Engineer: The target is a bacterial FdxN element excision controlling factor protein, and the binder is an antibody Fv.

Target sequence: MDKLNHYRKIIHQILVPYSQIIYNNADIQNRLAFDPQNDQYLVISEGWQQNQRYHDCLIHLEIINEKIWVQCDNTEDGITKELLSAGIAKEDIVLGFHEPKIRQYTGFAVA

Starting design: VH: QVQLVQSGAEVKKPGASVKVSCKASGYTFTKYFIHWVRQAPGQGLEWMGYIFIKRAGTKYNEKFKGKATMTSDTSASTAYMELSSLRSDDTAVYYCARSGWKLLALDYWGQGTTVTVSS VL: DIVMTQSPSTLSASVGDRVTITCKASQSIEFFLAWYQQKPGKAPKLLISDADTLQSGVPSRFSGSGSGTEFTLTISSLQPDDFATYFCQQTLGRTRTFGQGTKLEIK

Structure prediction before any mutation:
Amino acid sequence: MDKLNHYRKIIHQILVPYSQIIYNNADIQNRLAFDPQNDQYLVISEGWQQNQRYHDCLIHLEIINEKIWVQCDNTEDGITKELLSAGIAKEDIVLGFHEPKIRQYTGFAVA
Amino acid sequence: QVQLVQSGAEVKKPGASVKVSCKASGYTFTKYFIHWVRQAPGQGLEWMGYIFIKRAGTKYNEKFKGKATMTSDTSASTAYMELSSLRSDDTAVYYCARSGWKLLALDYWGQGTTVTVSS
Amino acid sequence: DIVMTQSPSTLSASVGDRVTITCKASQSIEFFLAWYQQKPGKAPKLLISDADTLQSGVPSRFSGSGSGTEFTLTISSLQPDDFATYFCQQTLGRTRTFGQGTKLEIK
């Protein structure tokens, strides 16, 4: 299995569980929106809470130039730890939610 | 070490209800799902549903909606499944099993609780 | 619901044999497939997760392969302890389904 196909498998393994969470006291679901042909991987939280429309991106990962870009991470414990523990090399992760000049201080790839 | 210990065997009449318990130890109970799986005599495994403990959110197999009720008591690290309006074809072994955040498979199982429904 | 179909339903084999059990899904489940072993009177035991990931403490003679709709559990050299019933399960959806089981018997 080449590196990118391995990374795509890891992305699925990490993201699919978020869609299986059920919220007892809120009408909220986590939905997967995957476009593997363009390496776009989203988890969208949507529903209603206290009469207010809730619609937000929980997680957005994409593969750009053979690296995994974390474009959005609104998880409680952070998605980056899950990527590392699944064996993705630190130099292949970009924290895309940080502006470019801050990325050099994170220990992850800048681009 | 992760352990799930279930309540003992039950013999019931048709129309009665039964509540099976599943006590968890050796891990952070609230971070995991508890699933319920039944196995009728001589038959395969049938998934009944799960509860995500942290949020108390439940997903039922449509076949068991209205029949099974899954709850938990986090202070006791215990999950429960109640079966109502028992019929003879509810006779089975009922297992609880755990799945995690990163492992969707059922990695640890209780020993099973035999429920027998006979007139 | 995603239907999981195992074959064969019963398999007779001798100690030392290489055996293969297959599991077919009615639609793609990618790699979200688990294998369980169950001995009489006992709870199932997880052998393999995510199609090919061997669980800790499971002998290396067990292996899994496949993706999409077709999956295989292989035991490379059958041991006496391996005579049991084996189940596959898809783990992709919120609604989980098991295969009907494969009973592995001593020849």

How does the antibody sit?

Analyst: Every structure and outcome here is computed, with nothing measured in an assay. HC and LC mark the antibody's heavy and light chains, each numbered sequentially.

The light chain lies along a target helix. LC F31 and F32 together cover target K9, H12, Q13 and V16, while CDR-L3 surrounds target Q20 with hydrogen bonds. CDR-H3 meets the same helix through HC W101 and L104, and CDR-H2 rests on the following loop at target I21 and Y23. Salt bridges join LC D52 to target K9 and HC K54 to target E76. This is our initial template, meaning the best design so far, on which each step is made.

Engineer: What does HC K102→Y do?

Analyst: Predicted affinity decreases. This CDR-H3 lysine hydrogen-bonds to target S85, and the tyrosine variant has no reliable pose to compare with it. A flexible, positive side chain may suit this spot better than a neutral ring. The lysine stays.

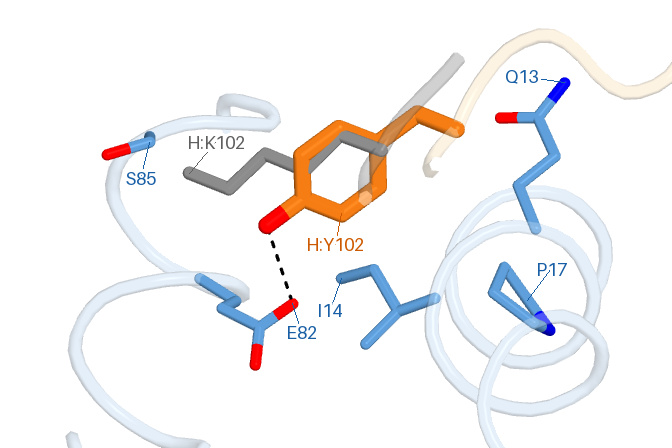
HC K102→Y, with the old side chain in gray, the new one in orange, and target residues including E82 and S85 in blue. Only one of the repeated predictions is pictured each time, with dashes for its possible hydrogen bonds; the discussion ignores those that don't recur across predictions.

Engineer: What about HC Y50→Q together with HC F52→W?

Analyst: The pair decreases predicted affinity. In the template's CDR-H2, HC Y50 hydrogen-bonds to the backbone of target Q20, and HC F52 lies against target I21. Where the replacements sit is uncertain. Glutamine may fall short of that backbone, or tryptophan may crowd the loop, but this step cannot separate the two.

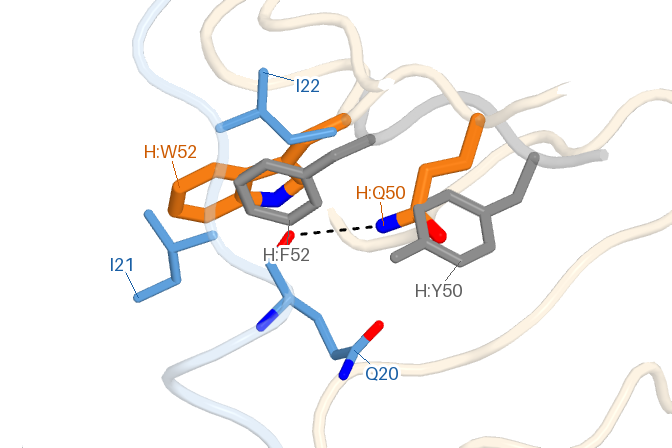
HC Y50→Q and HC F52→W beside target Q20, I21 and I22.

Engineer: In CDR-L3, how do LC L92→P and LC G93→V fare?

Analyst: Predicted affinity decreases here too. Both original residues hydrogen-bond to target Q20 through their backbones, and the leucine also touches target V16. The variant cannot be placed with confidence. Proline and valine both restrict backbone shape, so either might bend the loop away from that glutamine.

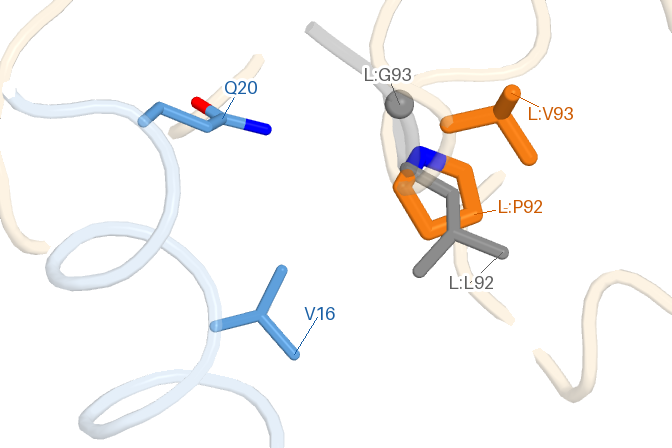
LC L92→P and LC G93→V with target V16 and Q20.

Engineer: And LC F31→N with LC G93→L?

Analyst: That combination decreases predicted affinity. LC F31, in CDR-L1, spreads its ring across target K9, H12 and Q13, while LC G93 bonds to target Q20. The new contacts are unresolved. Asparagine probably covers less of the helix, and leucine may be too bulky for the glycine's place, though neither swap can be blamed alone.

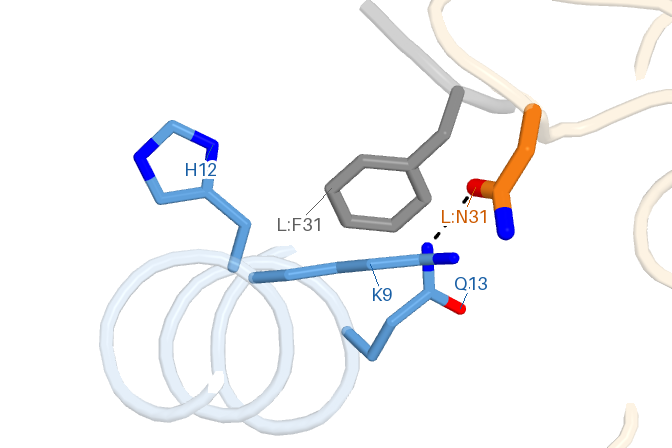
LC F31→N against target K9, H12 and Q13.

Engineer: What happens with LC R94→E?

Analyst: There is a decrease in predicted affinity. This CDR-L3 arginine hydrogen-bonds to the backbones of target S19 and N30 and lies along target Q20 and I22. No dependable geometry emerges for glutamate. Arginine can donate hydrogen bonds to backbone carbonyls and a carboxylate cannot, which plausibly explains the loss.

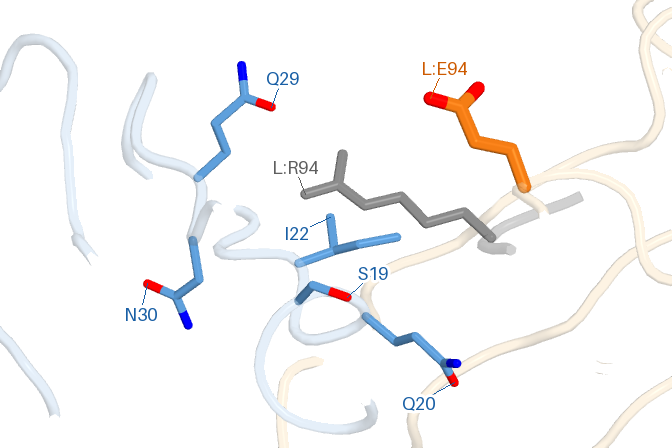
LC R94→E among target S19, Q20, I22, Q29 and N30.

Engineer: How about LC F32→N?

Analyst: Predicted affinity decreases. This CDR-L1 phenylalanine rests on target H12 and V16, one helical turn apart. The variant's pose is uncertain, but a small polar amide is likely a poor substitute for a broad ring against histidine and valine.

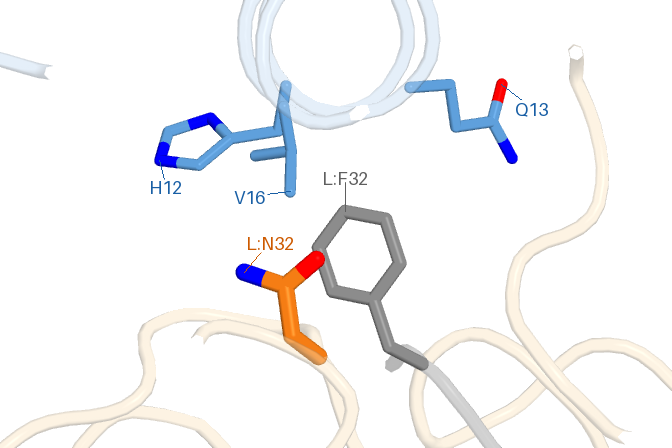
LC F32→N beside target H12, Q13 and V16.

Engineer: What comes of HC L104→Q in CDR-H3?

Analyst: The swap decreases predicted affinity. Leucine covers target V16 and P17, a nonpolar patch on the helix. Glutamine has no trustworthy placement, though I infer that its amide would give up water there without finding a hydrogen-bond partner in either side chain.

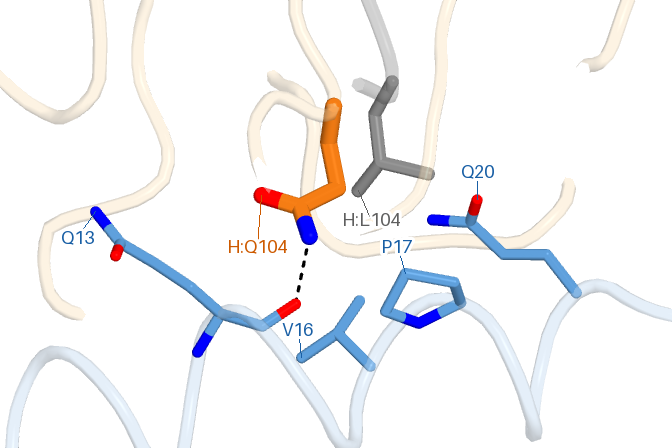
HC L104→Q with target Q13, V16, P17 and Q20.

Engineer: And LC R94→D?

Analyst: Predicted affinity decreases, as with glutamate. The arginine's bonds to the target backbone at S19 and N30 are again at stake, and the new arrangement is unclear. Both acids lack its hydrogen-bond donors and its reach, so either property may matter, as may charge. The starting design is still the template.

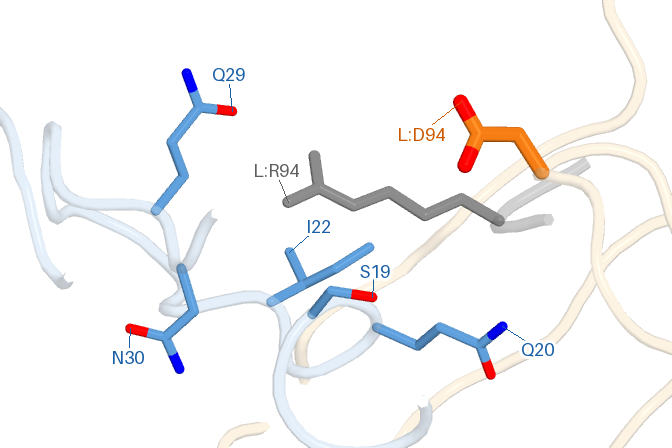
LC R94→D among target S19, Q20, I22, Q29 and N30.

Engineer: What does HC F52→H give?

Analyst: Predicted affinity is essentially unchanged. Histidine sits against target I21, as phenylalanine does, which suggests that this position accepts some polarity while that packing remains. With no clear gain, the template keeps phenylalanine.

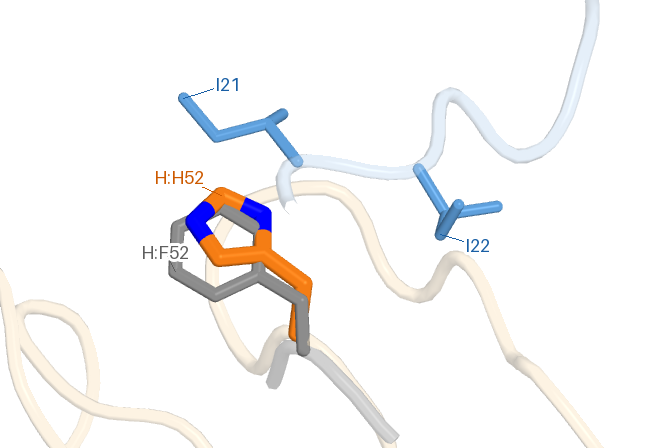
HC F52→H next to target I21 and I22.

Engineer: Suppose HC F52→Y comes with LC G93→S?

Analyst: Predicted affinity increases, and both swaps enter the template. Tyrosine keeps the contact with target I21. Serine only grazes target Q20, where glycine makes a backbone hydrogen bond, while HC Y50 gains packing against that same glutamine. A subtle resettling around it may help, but the contacts do not clearly explain the gain or show which swap supplies it.

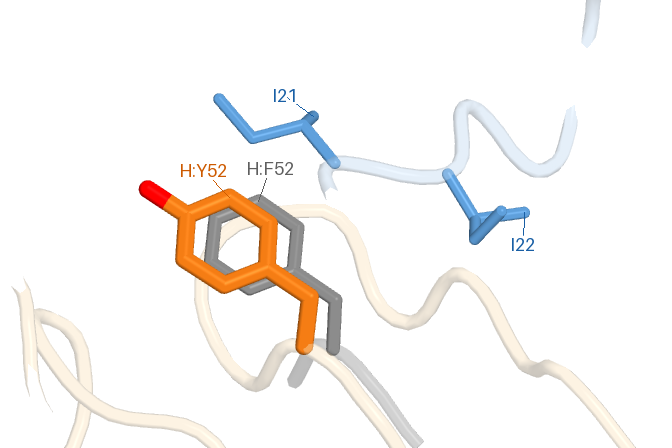
HC F52→Y next to target I21 and I22.

Engineer: From there, what about HC Y52→F with LC R94→H?

Analyst: This step decreases predicted affinity, so neither swap is kept. In the template, HC Y52 touches target I21, while LC R94 bonds to target Q29 and the S19 backbone and lies against Q20 and I22. The variant yields no reliable pose. Histidine may be too short to do the arginine's work, which fits the results with the acids, but the return to phenylalanine could also contribute.

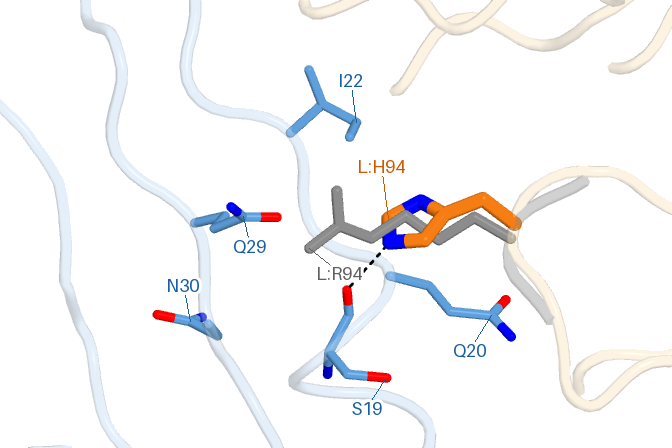
LC R94→H among target S19, Q20, I22, Q29 and N30.

Engineer: How do HC A56→Y and HC K102→N do together?

Analyst: Predicted affinity decreases sharply. HC A56, in CDR-H2, just brushes target N24, and HC K102 bonds to target S85. Neither replacement can be located with confidence. Tyrosine might crowd the target loop, and asparagine lacks lysine's length and charge, but their shares of the loss are unknown.

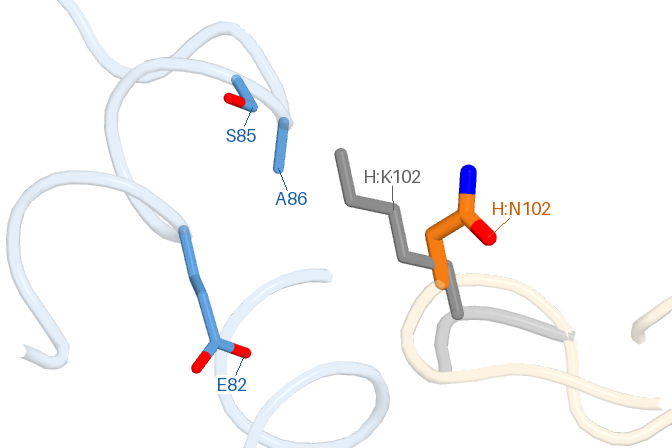
HC K102→N near target E82, S85 and A86.

Engineer: What is the effect of HC W101→L?

Analyst: It brings a large increase in predicted affinity and joins the template. Tryptophan at this CDR-H3 position contacts target Y18 and I21. Leucine keeps both and adds target P17, so a compact, branched side chain seems to fit this hydrophobic patch better.

The wider interface shifts too. HC R55 gains a backbone-to-backbone hydrogen bond with target N24, LC E30 bonds to target H12, and LC F32 reaches target Q13. Meanwhile, HC Y50 loses its packing on target Q20, LC R94 its packing on target I22, and HC K102 its bond to target S85, which therefore looks dispensable.

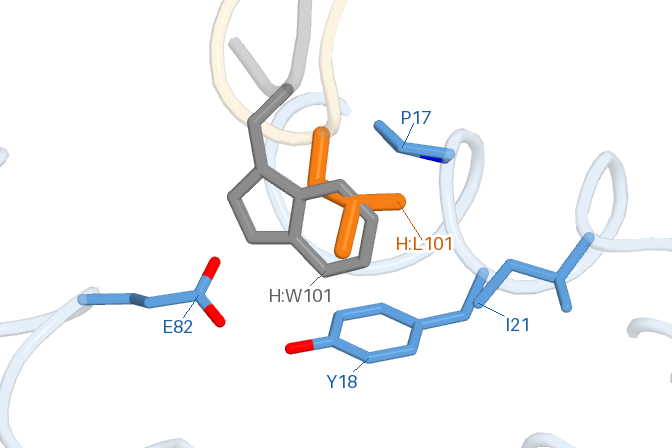
HC W101→L with target P17, Y18, I21 and E82.

Engineer: And HC L101→Y at the same position?

Analyst: Predicted affinity decreases steeply, so leucine stays. Tyrosine lies against target E82 instead of P17, Y18 and I21. The backbone bond between HC R55 and target N24 disappears, as does the contact of LC F32 with target Q13. Both aromatics trail leucine, suggesting that shape matters more here than a large surface.

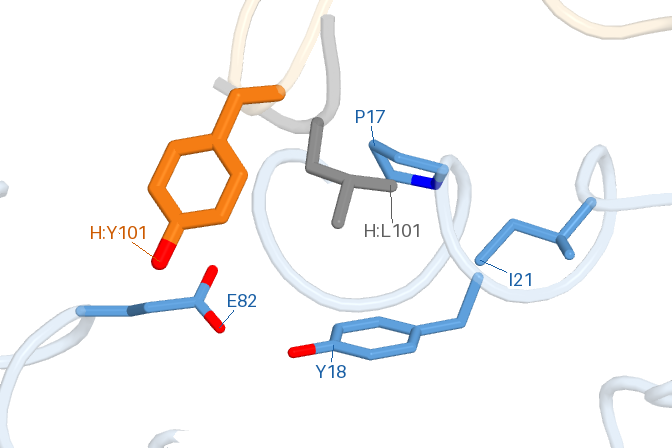
HC L101→Y with target P17, Y18, I21 and E82.

Engineer: In CDR-H2, what follows from HC Y52→V and HC R55→Y?

Analyst: Together they increase predicted affinity, and the template takes both. Valine touches target I21 and I22, where the tyrosine it replaces touches only I21. HC Y55 keeps the arginine's contact with target Y23 and adds I21, while giving up the backbone bond to target N24. Fuller coverage of this nonpolar loop probably outweighs that bond, although the credit belongs to the pair.

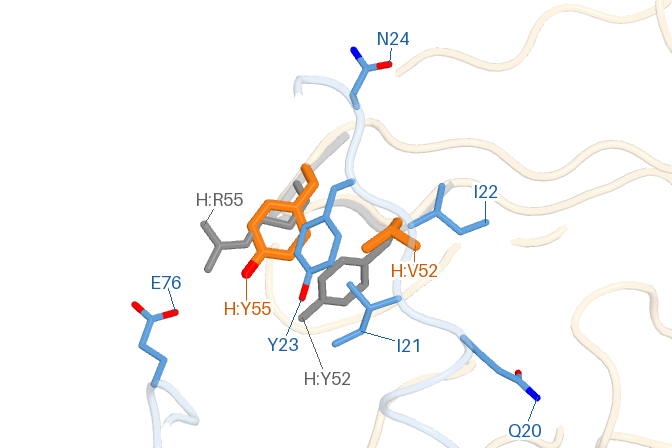
HC Y52→V and HC R55→Y beside target residues including I21, I22, Y23 and N24.

Engineer: What about HC G100→I with LC L92→T?

Analyst: The result is a large decrease in predicted affinity, and the template stands. HC G100, in CDR-H3, makes only glancing contact with target P17, and isoleucine finds no lasting contact at all. LC T92 preserves the leucine's backbone bond to target Q20, but LC F32 comes off target H12. Replacing glycine may distort CDR-H3, or threonine may unsettle the light chain. The contacts alone do not account for so large a drop.

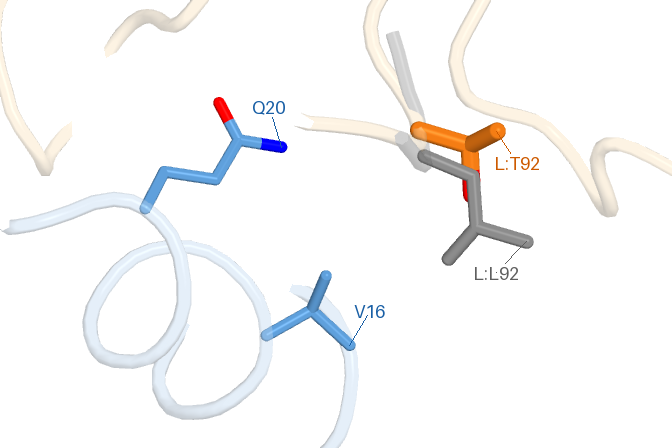
LC L92→T beside target V16 and Q20.

Engineer: How does HC Y55→P fare?

Analyst: It decreases predicted affinity, so tyrosine remains. Proline still touches target Y23 and makes a backbone bond to target N24, but no longer covers I21. Elsewhere, HC G57 gains a backbone bond with target I22 and LC L92 meets target V16, while HC F33 leaves target I21 and HC K54 loses its salt bridge to target E76. The added contacts apparently do not repay the lost packing and charge pairing.

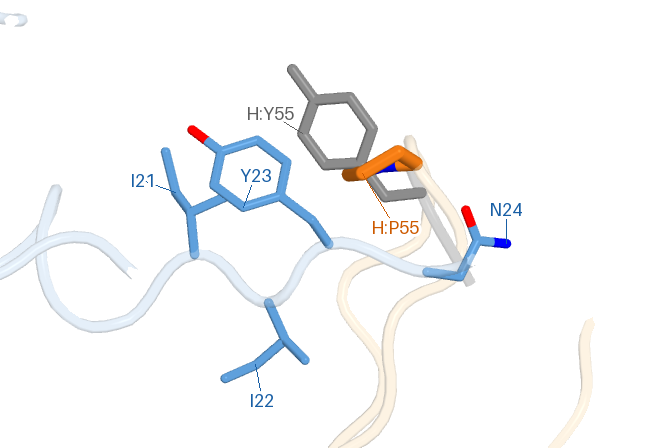
HC Y55→P with target I21, I22, Y23 and N24.

Engineer: Which design comes out best overall?

Analyst: It is the template carrying HC F52→V, HC R55→Y, HC W101→L and LC G93→S relative to the start. Its predicted affinity is far higher than the starting design's, and its interface is modelled with confidence.

Final design: VH: QVQLVQSGAEVKKPGASVKVSCKASGYTFTKYFIHWVRQAPGQGLEWMGYIVIKYAGTKYNEKFKGKATMTSDTSASTAYMELSSLRSDDTAVYYCARSGLKLLALDYWGQGTTVTVSS VL: DIVMTQSPSTLSASVGDRVTITCKASQSIEFFLAWYQQKPGKAPKLLISDADTLQSGVPSRFSGSGSGTEFTLTISSLQPDDFATYFCQQTLSRTRTFGQGTKLEIK

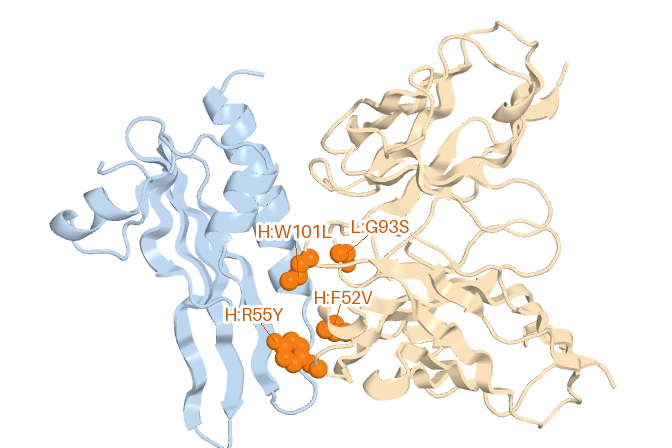
The whole final complex, with the target in pale blue, the binder in pale orange, and side chains that differ from the start as orange spheres.

Engineer: So what does this target want from a binder?

Analyst: The predictions favor well-fitted nonpolar cover over the helix and the loop after it. The clearest case is leucine at HC 101, against target P17, Y18 and I21. Leucine at HC 104 and phenylalanine at LC 32 also cover the helix, as does LC F31, though its evidence comes from a paired swap. On the loop, HC V52 and Y55 are favored together over target I21, I22 and Y23.

Target Q20 is the polar center, hydrogen-bonded by HC Y50, LC R96 and the backbones of LC T91 and L92. Beside it, the predictions favor arginine at LC 94, a long donor that reaches the target's S19 backbone. The best design also pairs HC K31 with target D77, HC K54 with target E76, and LC D52 with target K9.

They disfavor acids at LC 94, polar amides at LC 32 and HC 104, large aromatics at HC 101, tyrosine at HC 102 and proline at HC 55. Bulky residues at LC 93, HC 56 and HC 100 also look unfavorable, though those appear only alongside other swaps.